# Editing a minibinder for a Pontibacter anti-sigma factor antagonist

The binder covers a mostly helical surface of an anti-sigma factor antagonist from Pontibacter, where leucines, isoleucine and valines lie beside polar side chains. All structures and outcomes here are computed, and none is confirmed by experiment.

Target: MKQFDVTTEQLGEIAIVRLKGELDASTSPVADTAMSEALKSTSKAVLIDCSALTYISSAGLGAVLSTYHDCNHRSVQLFLYGLQPKIKSVLNILGLEKVIPIATTEKEALYAVNGKAL

Starting binder: DEIEEIIEFFKEELRDIADRAEDFENNDTDDDELRNLLLRFMDLILDVYQLYENQPEEDRERLRRLLPEFRPAFRKLLRIFIRRSRRRRRR

Modelled complex:
């Protein structure tokens, strides 16, 4: 049985959405809800913690892209961070690392959204 | 051979998607259709990559050449999708 968890943390004007497990078509609705609520509750940035994310399908990537689209519409920054090597490879295959902002760590993501160079 | 047939299938799908992407630039279509096309494109690229990973070295080179052909079309479609996120859908 696949296990997927999502938690959200507020850090001032920044929302952090922490993904755990496998993000696919069956778990995308839970992730979509969490990311949408996080976007509604913040004015500066949504950070997606992928450090416990072990798998992502095209449907899961679609959920992330939809969130990125909505963030852009509201002029809210989005950053992914903590990508495991397998997940990073999936993004690289698709060339998404050139479109979606990615940081290595939470500290780097926080630094980036506050306008400082990494 | 079987790999050649698979390569031809992916090339045909790529051309179909590229043609439909051109329609999105010239027509006012809803974001759900654009999103679905993006998902289909991602599936195609990942299918090629998965096939590539599972092949002996001689067949890998034939498949390796497909990946660069997909990326420009995919990037174009992504750019259209992102551009619409910064504007309201009407007009």
């Amino acid at each position: 049985m696949k296990q997927f968890d999502v938690t959200t943390e507020q850090l001032g004007e920044i929302a952090i959405v922490r993904l755990k497990g496998e993000l696919d078509a069956s778990t995308s609705p839970v992730a979509d809800t969490a990311m949408s609520e996080a976007l509604k509750s913040t004015s500066k940035a949504v950070l997606i913690d992928c450090s416990a994310l072990t798998y992502i399908s095209s449907a899961g990537l679609g959920a992330v892209l939809s969130t990125y689209h909505d963030c852009n519409h509201r002029s809210v920054q989005l950053f992914l961070y903590g990508l495991q090597p397998k997940i990073k490879s999936v993004l690289n295959i698709l060339g998404l690392e050139k479109v979606i902002p990615i940081a290595t760590t939470e500290k780097e993501a926080l630094y980036a959204v506050n306008g400082k160079a990494l | 051979d079987e790999i050649e047939e698979i390569i031809e299938f992916f090339k045909e799908e790529l051309r179909d998607i590229a043609d439909r992407a051109e329609d999105f630039e010239n027509n006012d279509t809803d974001d759900d259709e654009l999103r679905n096309l993006l998902l289909r494109f991602m599936d195609l690229i990942l299918d090629v990559y998965q096939l590539y990973e599972n092949q002996p070295e001689e067949d890998r080179e034939r498949l390796r050449r497909l990946l660069p052909e997909f990326r420009p079309a995919f990037r174009k479609l992504l750019r259209i999708f992102i551009r619409r996120s910064r504007r309201r859908r009407r007009r």

Each candidate edits the working design, the best binder so far. Residues are the binder's unless marked as the target's.

## L39->D + R86->A

L39, in helix 2, grazes target S58, A59 and G62; R86, beyond helix 3, grazes target N72. How would L39->D + R86->A change the interaction?

Result: It is predicted to weaken greatly, with no reliable pose. Burying aspartate's charge may be costly, though neither edit is isolated.

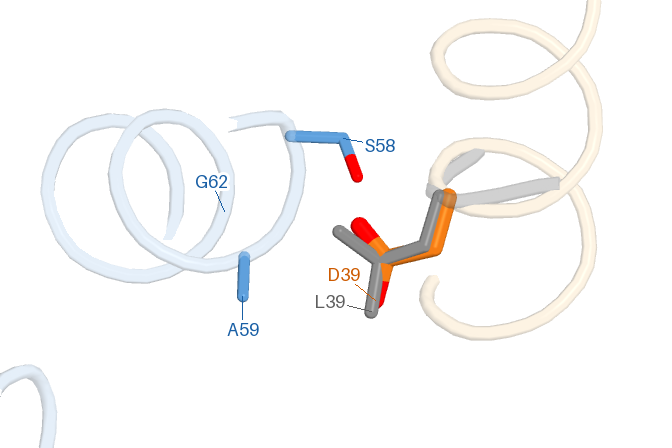
L39->D overlaid on the earlier pose near target S58, A59 and G62, with the old side chain gray, the new orange and the target blue. Dashes in these pictures mark polar contacts in a single prediction; the discussion ignores those that don't recur across predictions.

## F81->Y + S85->L

F81 in helix 3 and S85 in the following loop rest on target H69; S85 also hydrogen-bonds to target H73. What does F81->Y + S85->L do to predicted affinity?

Result: It falls, and the pose becomes uncertain. Both side chains grow, possibly crowding target H69.

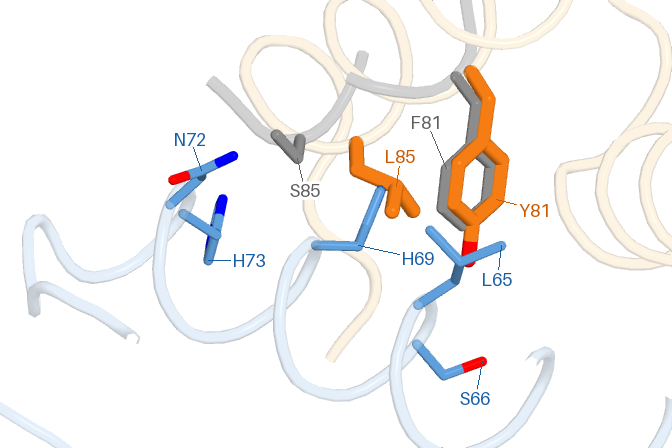
F81->Y + S85->L overlaid on the earlier pose near target H69 and H73.

## L39->V + R75->L

L39 skims target S58, A59 and G62, while R75 in helix 3 sits near the like-charged target K98. Would L39->V + R75->L bind better or worse?

Result: Much better, by prediction, and this becomes the working design. V39 nestles against target S58 and A59, L75 meets target G95, and R35 gains a salt bridge to target D32. Closer fit and relief of repulsion could both contribute.

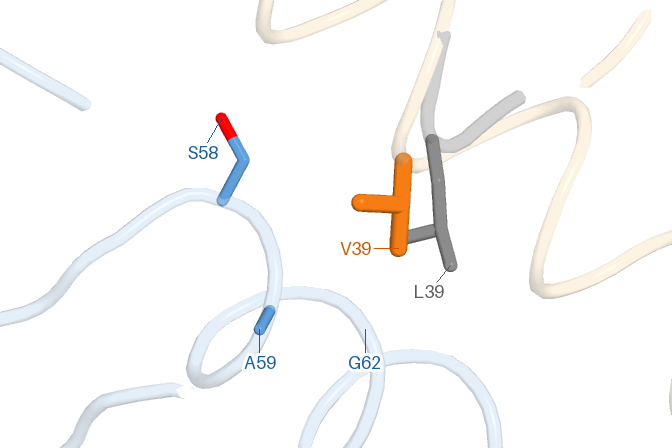
L39->V beside target S58, A59 and G62.

## I45->F

I45, in helix 2, leans on target L94. How does I45->F change affinity?

Result: It probably lowers it sharply. F45 reaches target V90, I93 and L94, but R35 loses its salt bridge and its packing on target G62 and A63. The rigid ring may shift the helix, gaining local contact at a cost elsewhere.

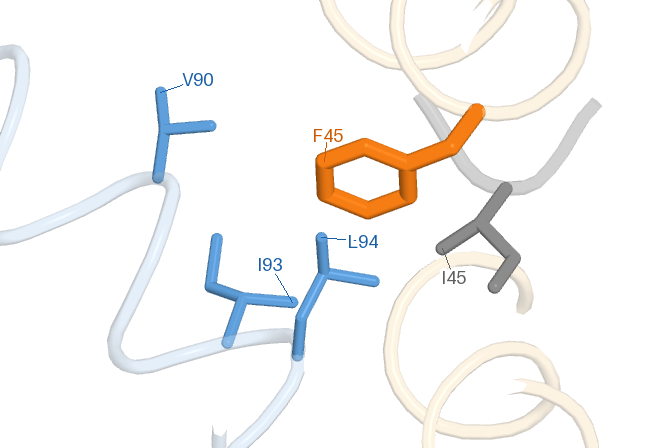
I45->F beside target V90, I93 and L94.

## L46->A

L46, in helix 2, sits against target V90, I93 and L94. How would L46->A change the interaction?

Result: It is expected to weaken severely, and no dependable pose emerges. Alanine is presumably too short to cover this hydrophobic patch.

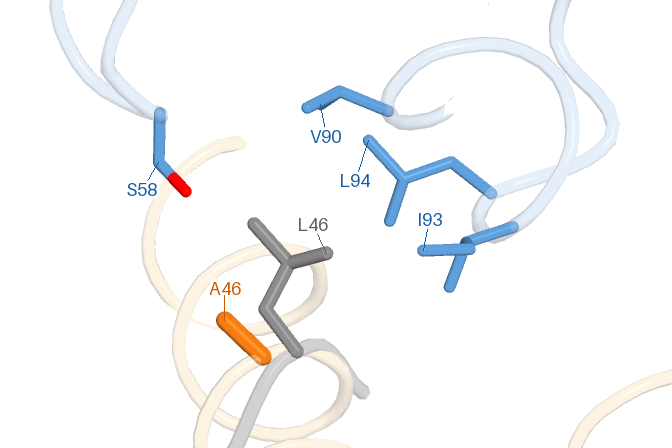
L46->A overlaid on the earlier pose near target V90, I93 and L94.

## I82->L + R86->E

I82, in helix 3, contacts target Y68 and H69; R86 only brushes target H73. What does I82->L + R86->E do to predicted affinity?

Result: It holds steady, so the working design stays. L82 keeps the same partners and E86 grazes target N72, although R35 loses its hydrogen bond to target S66. Similar hydrophobic bulk seems to serve at 82.

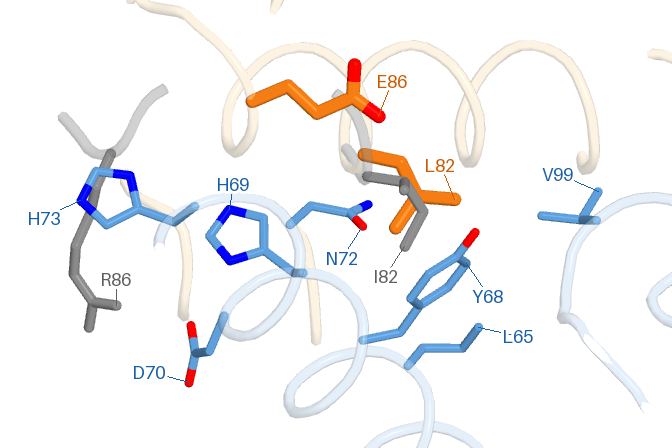
I82->L + R86->E near target Y68, H69, N72 and H73.

## I45->M

I45 touches target L94. Would I45->M bind better or worse?

Result: Better; predicted binding improves, and M45 joins the working design. It still contacts target L94, while D31 now settles against target H69. Flexible methionine may fit where phenylalanine's ring does not.

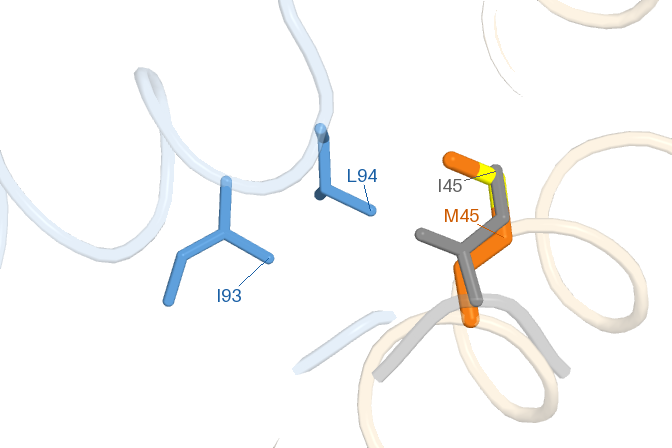
I45->M beside target I93 and L94.

## S85->L

S85 now makes only glancing contact with target H69. How does S85->L change affinity?

Result: It probably lowers it greatly. L85 presses on target H69, while D31 loses that contact and R35 leaves target G62. The added bulk seems to disturb helix 2's seating.

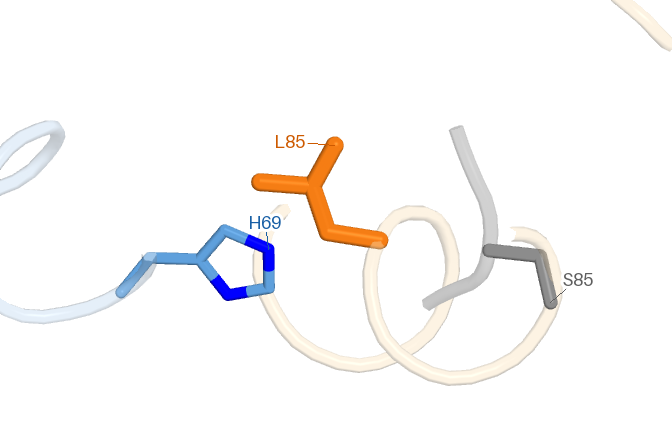
S85->L near target H69, with the old binder overlaid on the new pose.

## E69->K + R71->Q

In helix 3, E69 has no lasting contact; R71 hydrogen-bonds to target I93's backbone and lies against target L94. How would E69->K + R71->Q change the interaction?

Result: It is predicted to weaken. K69 stays clear, and Q71 keeps those contacts while adding target G95 and K98. R35 and V39 lose some packing, but the contacts offer no clear cause.

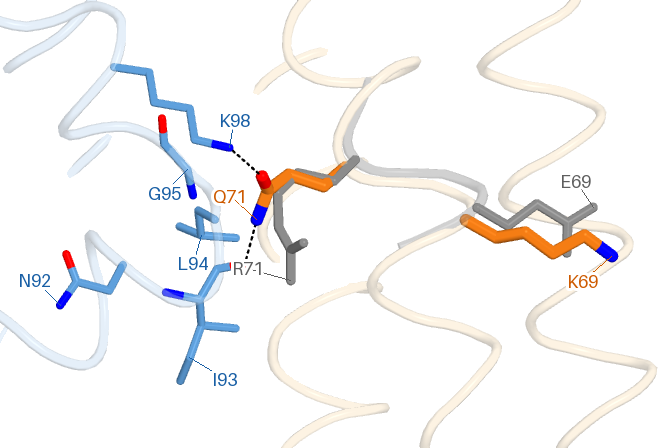
E69->K + R71->Q near target I93, L94, G95 and K98.

## S85->L + R86->E

S85 grazes target H69, and R86 now forms a salt bridge with target D70. What does S85->L + R86->E do to predicted affinity?

Result: It falls steeply. L85 contacts target H69 and N72, E86 loses the bridge, and D31 again leaves target H69. The leucine, harmful alone, could explain much of this.

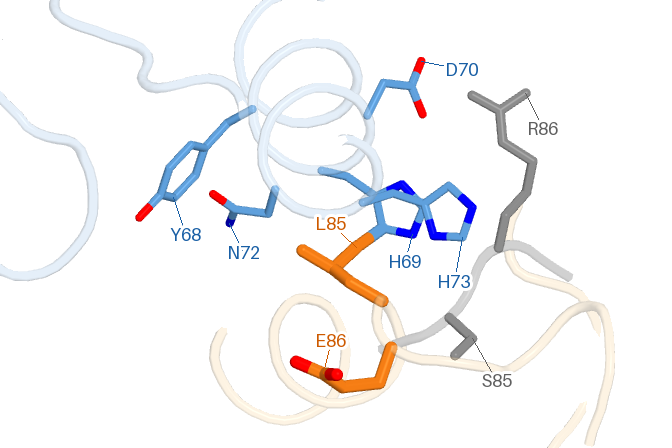
S85->L + R86->E near target H69, D70 and N72.

## R71->T + I82->Y

R71 engages target I93 and L94; I82 rests on target Y68 and H69, its backbone hydrogen-bonding to target N72. Would R71->T + I82->Y bind better or worse?

Result: Much worse, by prediction. T71 loses touch, Y82 keeps only target Y68, and L75 and R79 lose their packing. Threonine may be too short, tyrosine too large, or both.

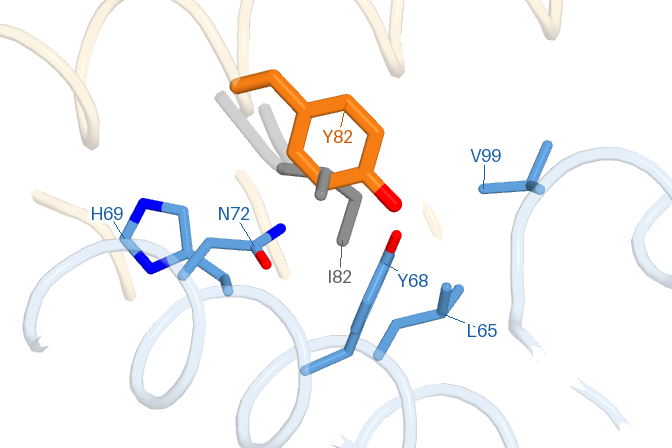
I82->Y near target Y68, H69 and N72.

## R86->E

R86 pairs with target D70. How does R86->E alone change affinity?

Result: It probably lowers it. E86 makes no stable contact. Losing the salt bridge is a likely cost, consistent with the earlier neutral candidate, made when R86 had no bridge to lose.

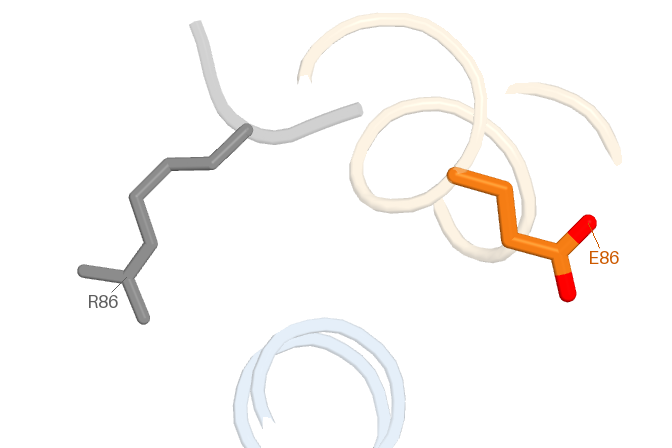
R86->E with the old binder overlaid on the new pose and no target residue close enough to draw.

## M42->H + F74->K

M42, in helix 2, lies among target S58, L61, L65 and L94; F74, in helix 3, meets target L96. How would M42->H + F74->K change the interaction?

Result: It is predicted to weaken drastically, leaving no trustworthy pose. Both edits put polar groups against leucines, where shedding water likely goes unrewarded; their shares cannot be separated.

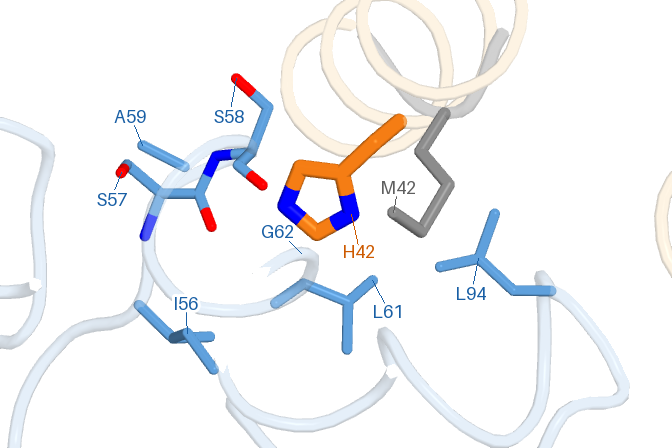
M42->H near target S58, L61 and L94.

## L38->A

L38, in helix 2, has no consistent target contact. What does L38->A do to predicted affinity?

Result: It plunges, and the pose is unresolved. Interface contacts do not explain this; L38 may support the binder's own fold.

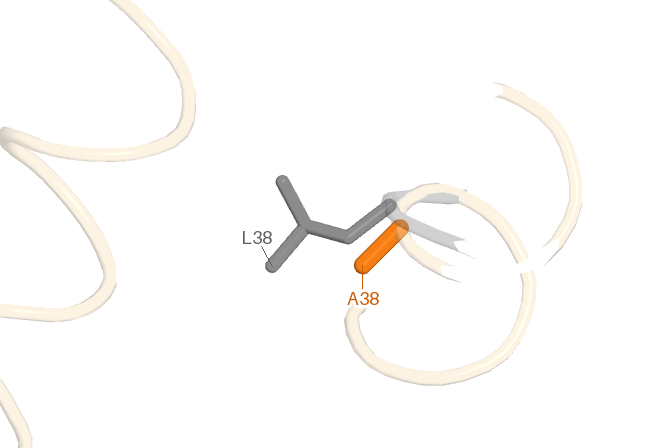
L38->A overlaid on the earlier pose, with no target residue close enough to draw.

## I80->W + R86->E

I80, in helix 3, stays clear of the target; R86 bridges to target D70. Would I80->W + R86->E bind better or worse?

Result: Neither; predicted binding is about the same, and the working design stays. W80 makes no steady contact and E86 grazes target N72. S85 gains packing and a hydrogen bond at target H69, perhaps offsetting the lost bridge.

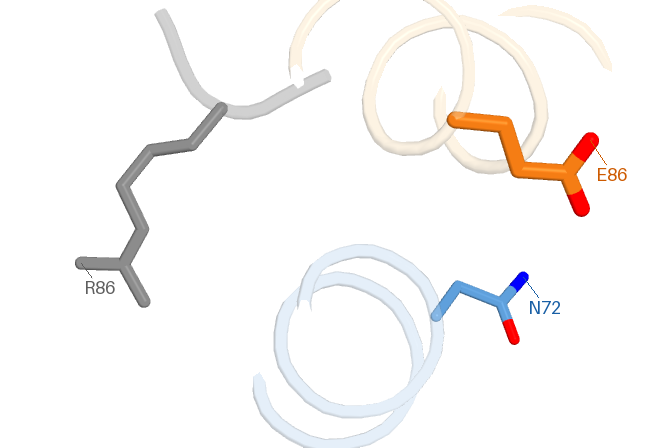
R86->E near target N72, with the old binder overlaid on the new pose.

## L46->Q

L46 covers target V90, I93 and L94. How does L46->Q change affinity?

Result: It probably lowers it heavily, with no convincing pose. Glutamine has the length alanine lacks but is polar, suggesting this patch needs both bulk and hydrophobicity.

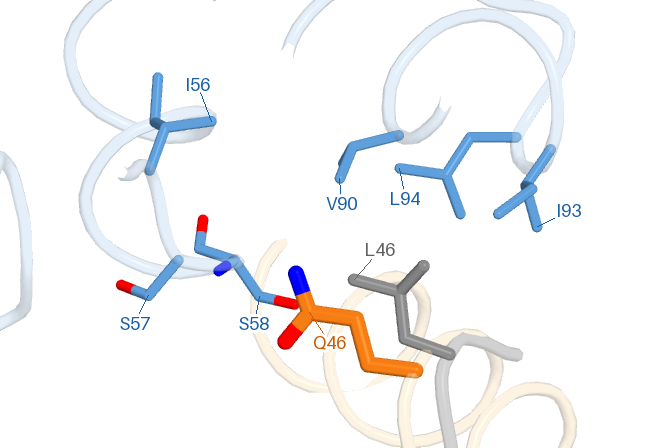
L46->Q overlaid on the earlier pose near target V90, I93 and L94.

## R35->E + L67->Q

R35, in helix 2, bridges to target D32 and lies along target G62, A63 and S66; L67, in helix 3, brushes target I93. How would R35->E + L67->Q change the interaction?

Result: It is expected to weaken greatly. E35 loses the bridge and only skims the target helix, while Q67 loses contact. Repulsion from target D32 is plausible, though L67->Q may contribute.

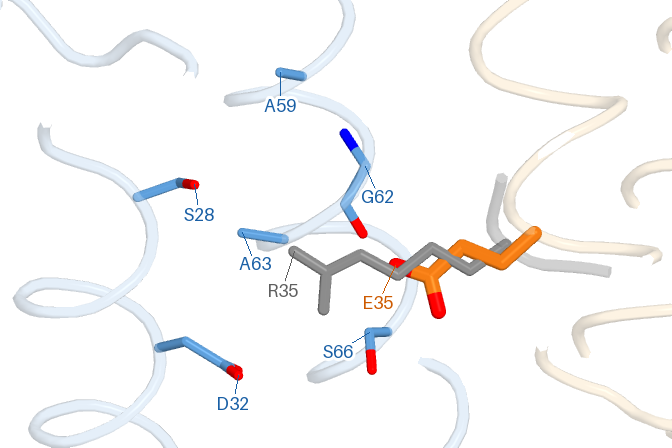
R35->E near target D32, G62, A63 and S66.

## The overall best design

The best design carries L39->V + R75->L + I45->M. It is predicted to bind far better than the start, with a confidently modelled interface.

Final binder: DEIEEIIEFFKEELRDIADRAEDFENNDTDDDELRNLLVRFMDLMLDVYQLYENQPEEDRERLRRLLPEFRPAFLKLLRIFIRRSRRRRRR

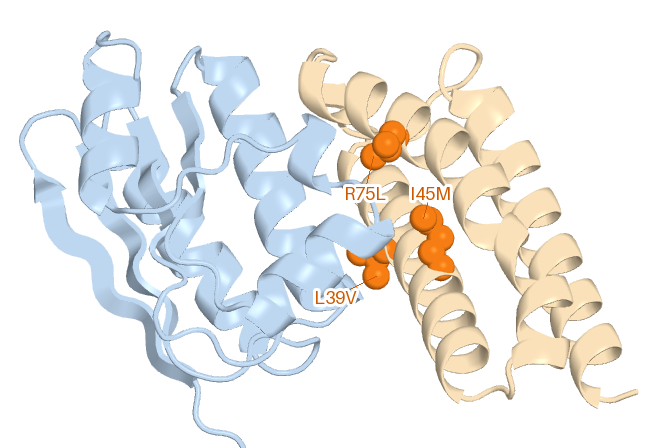
The final complex, target pale blue and binder pale orange, with side chains changed from the start as orange spheres.

## What this target wants

The predictions favor a hydrophobic center: M42, M45 and L46 against target L61, L65, V90, I93 and L94, with F74 and L78 extending it to target L96 and V99. Position 46 prefers a substantial nonpolar side chain, and 45 a flexible one. Compact V39 by target A59 and uncharged L75 by target G95 are favored as a pair.

Around the edge, the favored design has R35 pairing with target D32, D43 hydrogen-bonding to target S58, R71 reaching target I93's backbone and, less critically, R86 pairing with target D70. Near target H69, it keeps F81, an aliphatic residue at 82 and a small serine at 85.

The predictions argue against phenylalanine at 45, leucine at 85, alanine at 38, and alanine or glutamine at 46. Paired edits also caution against polar residues at 42 and 74 and acids at 35 and 39.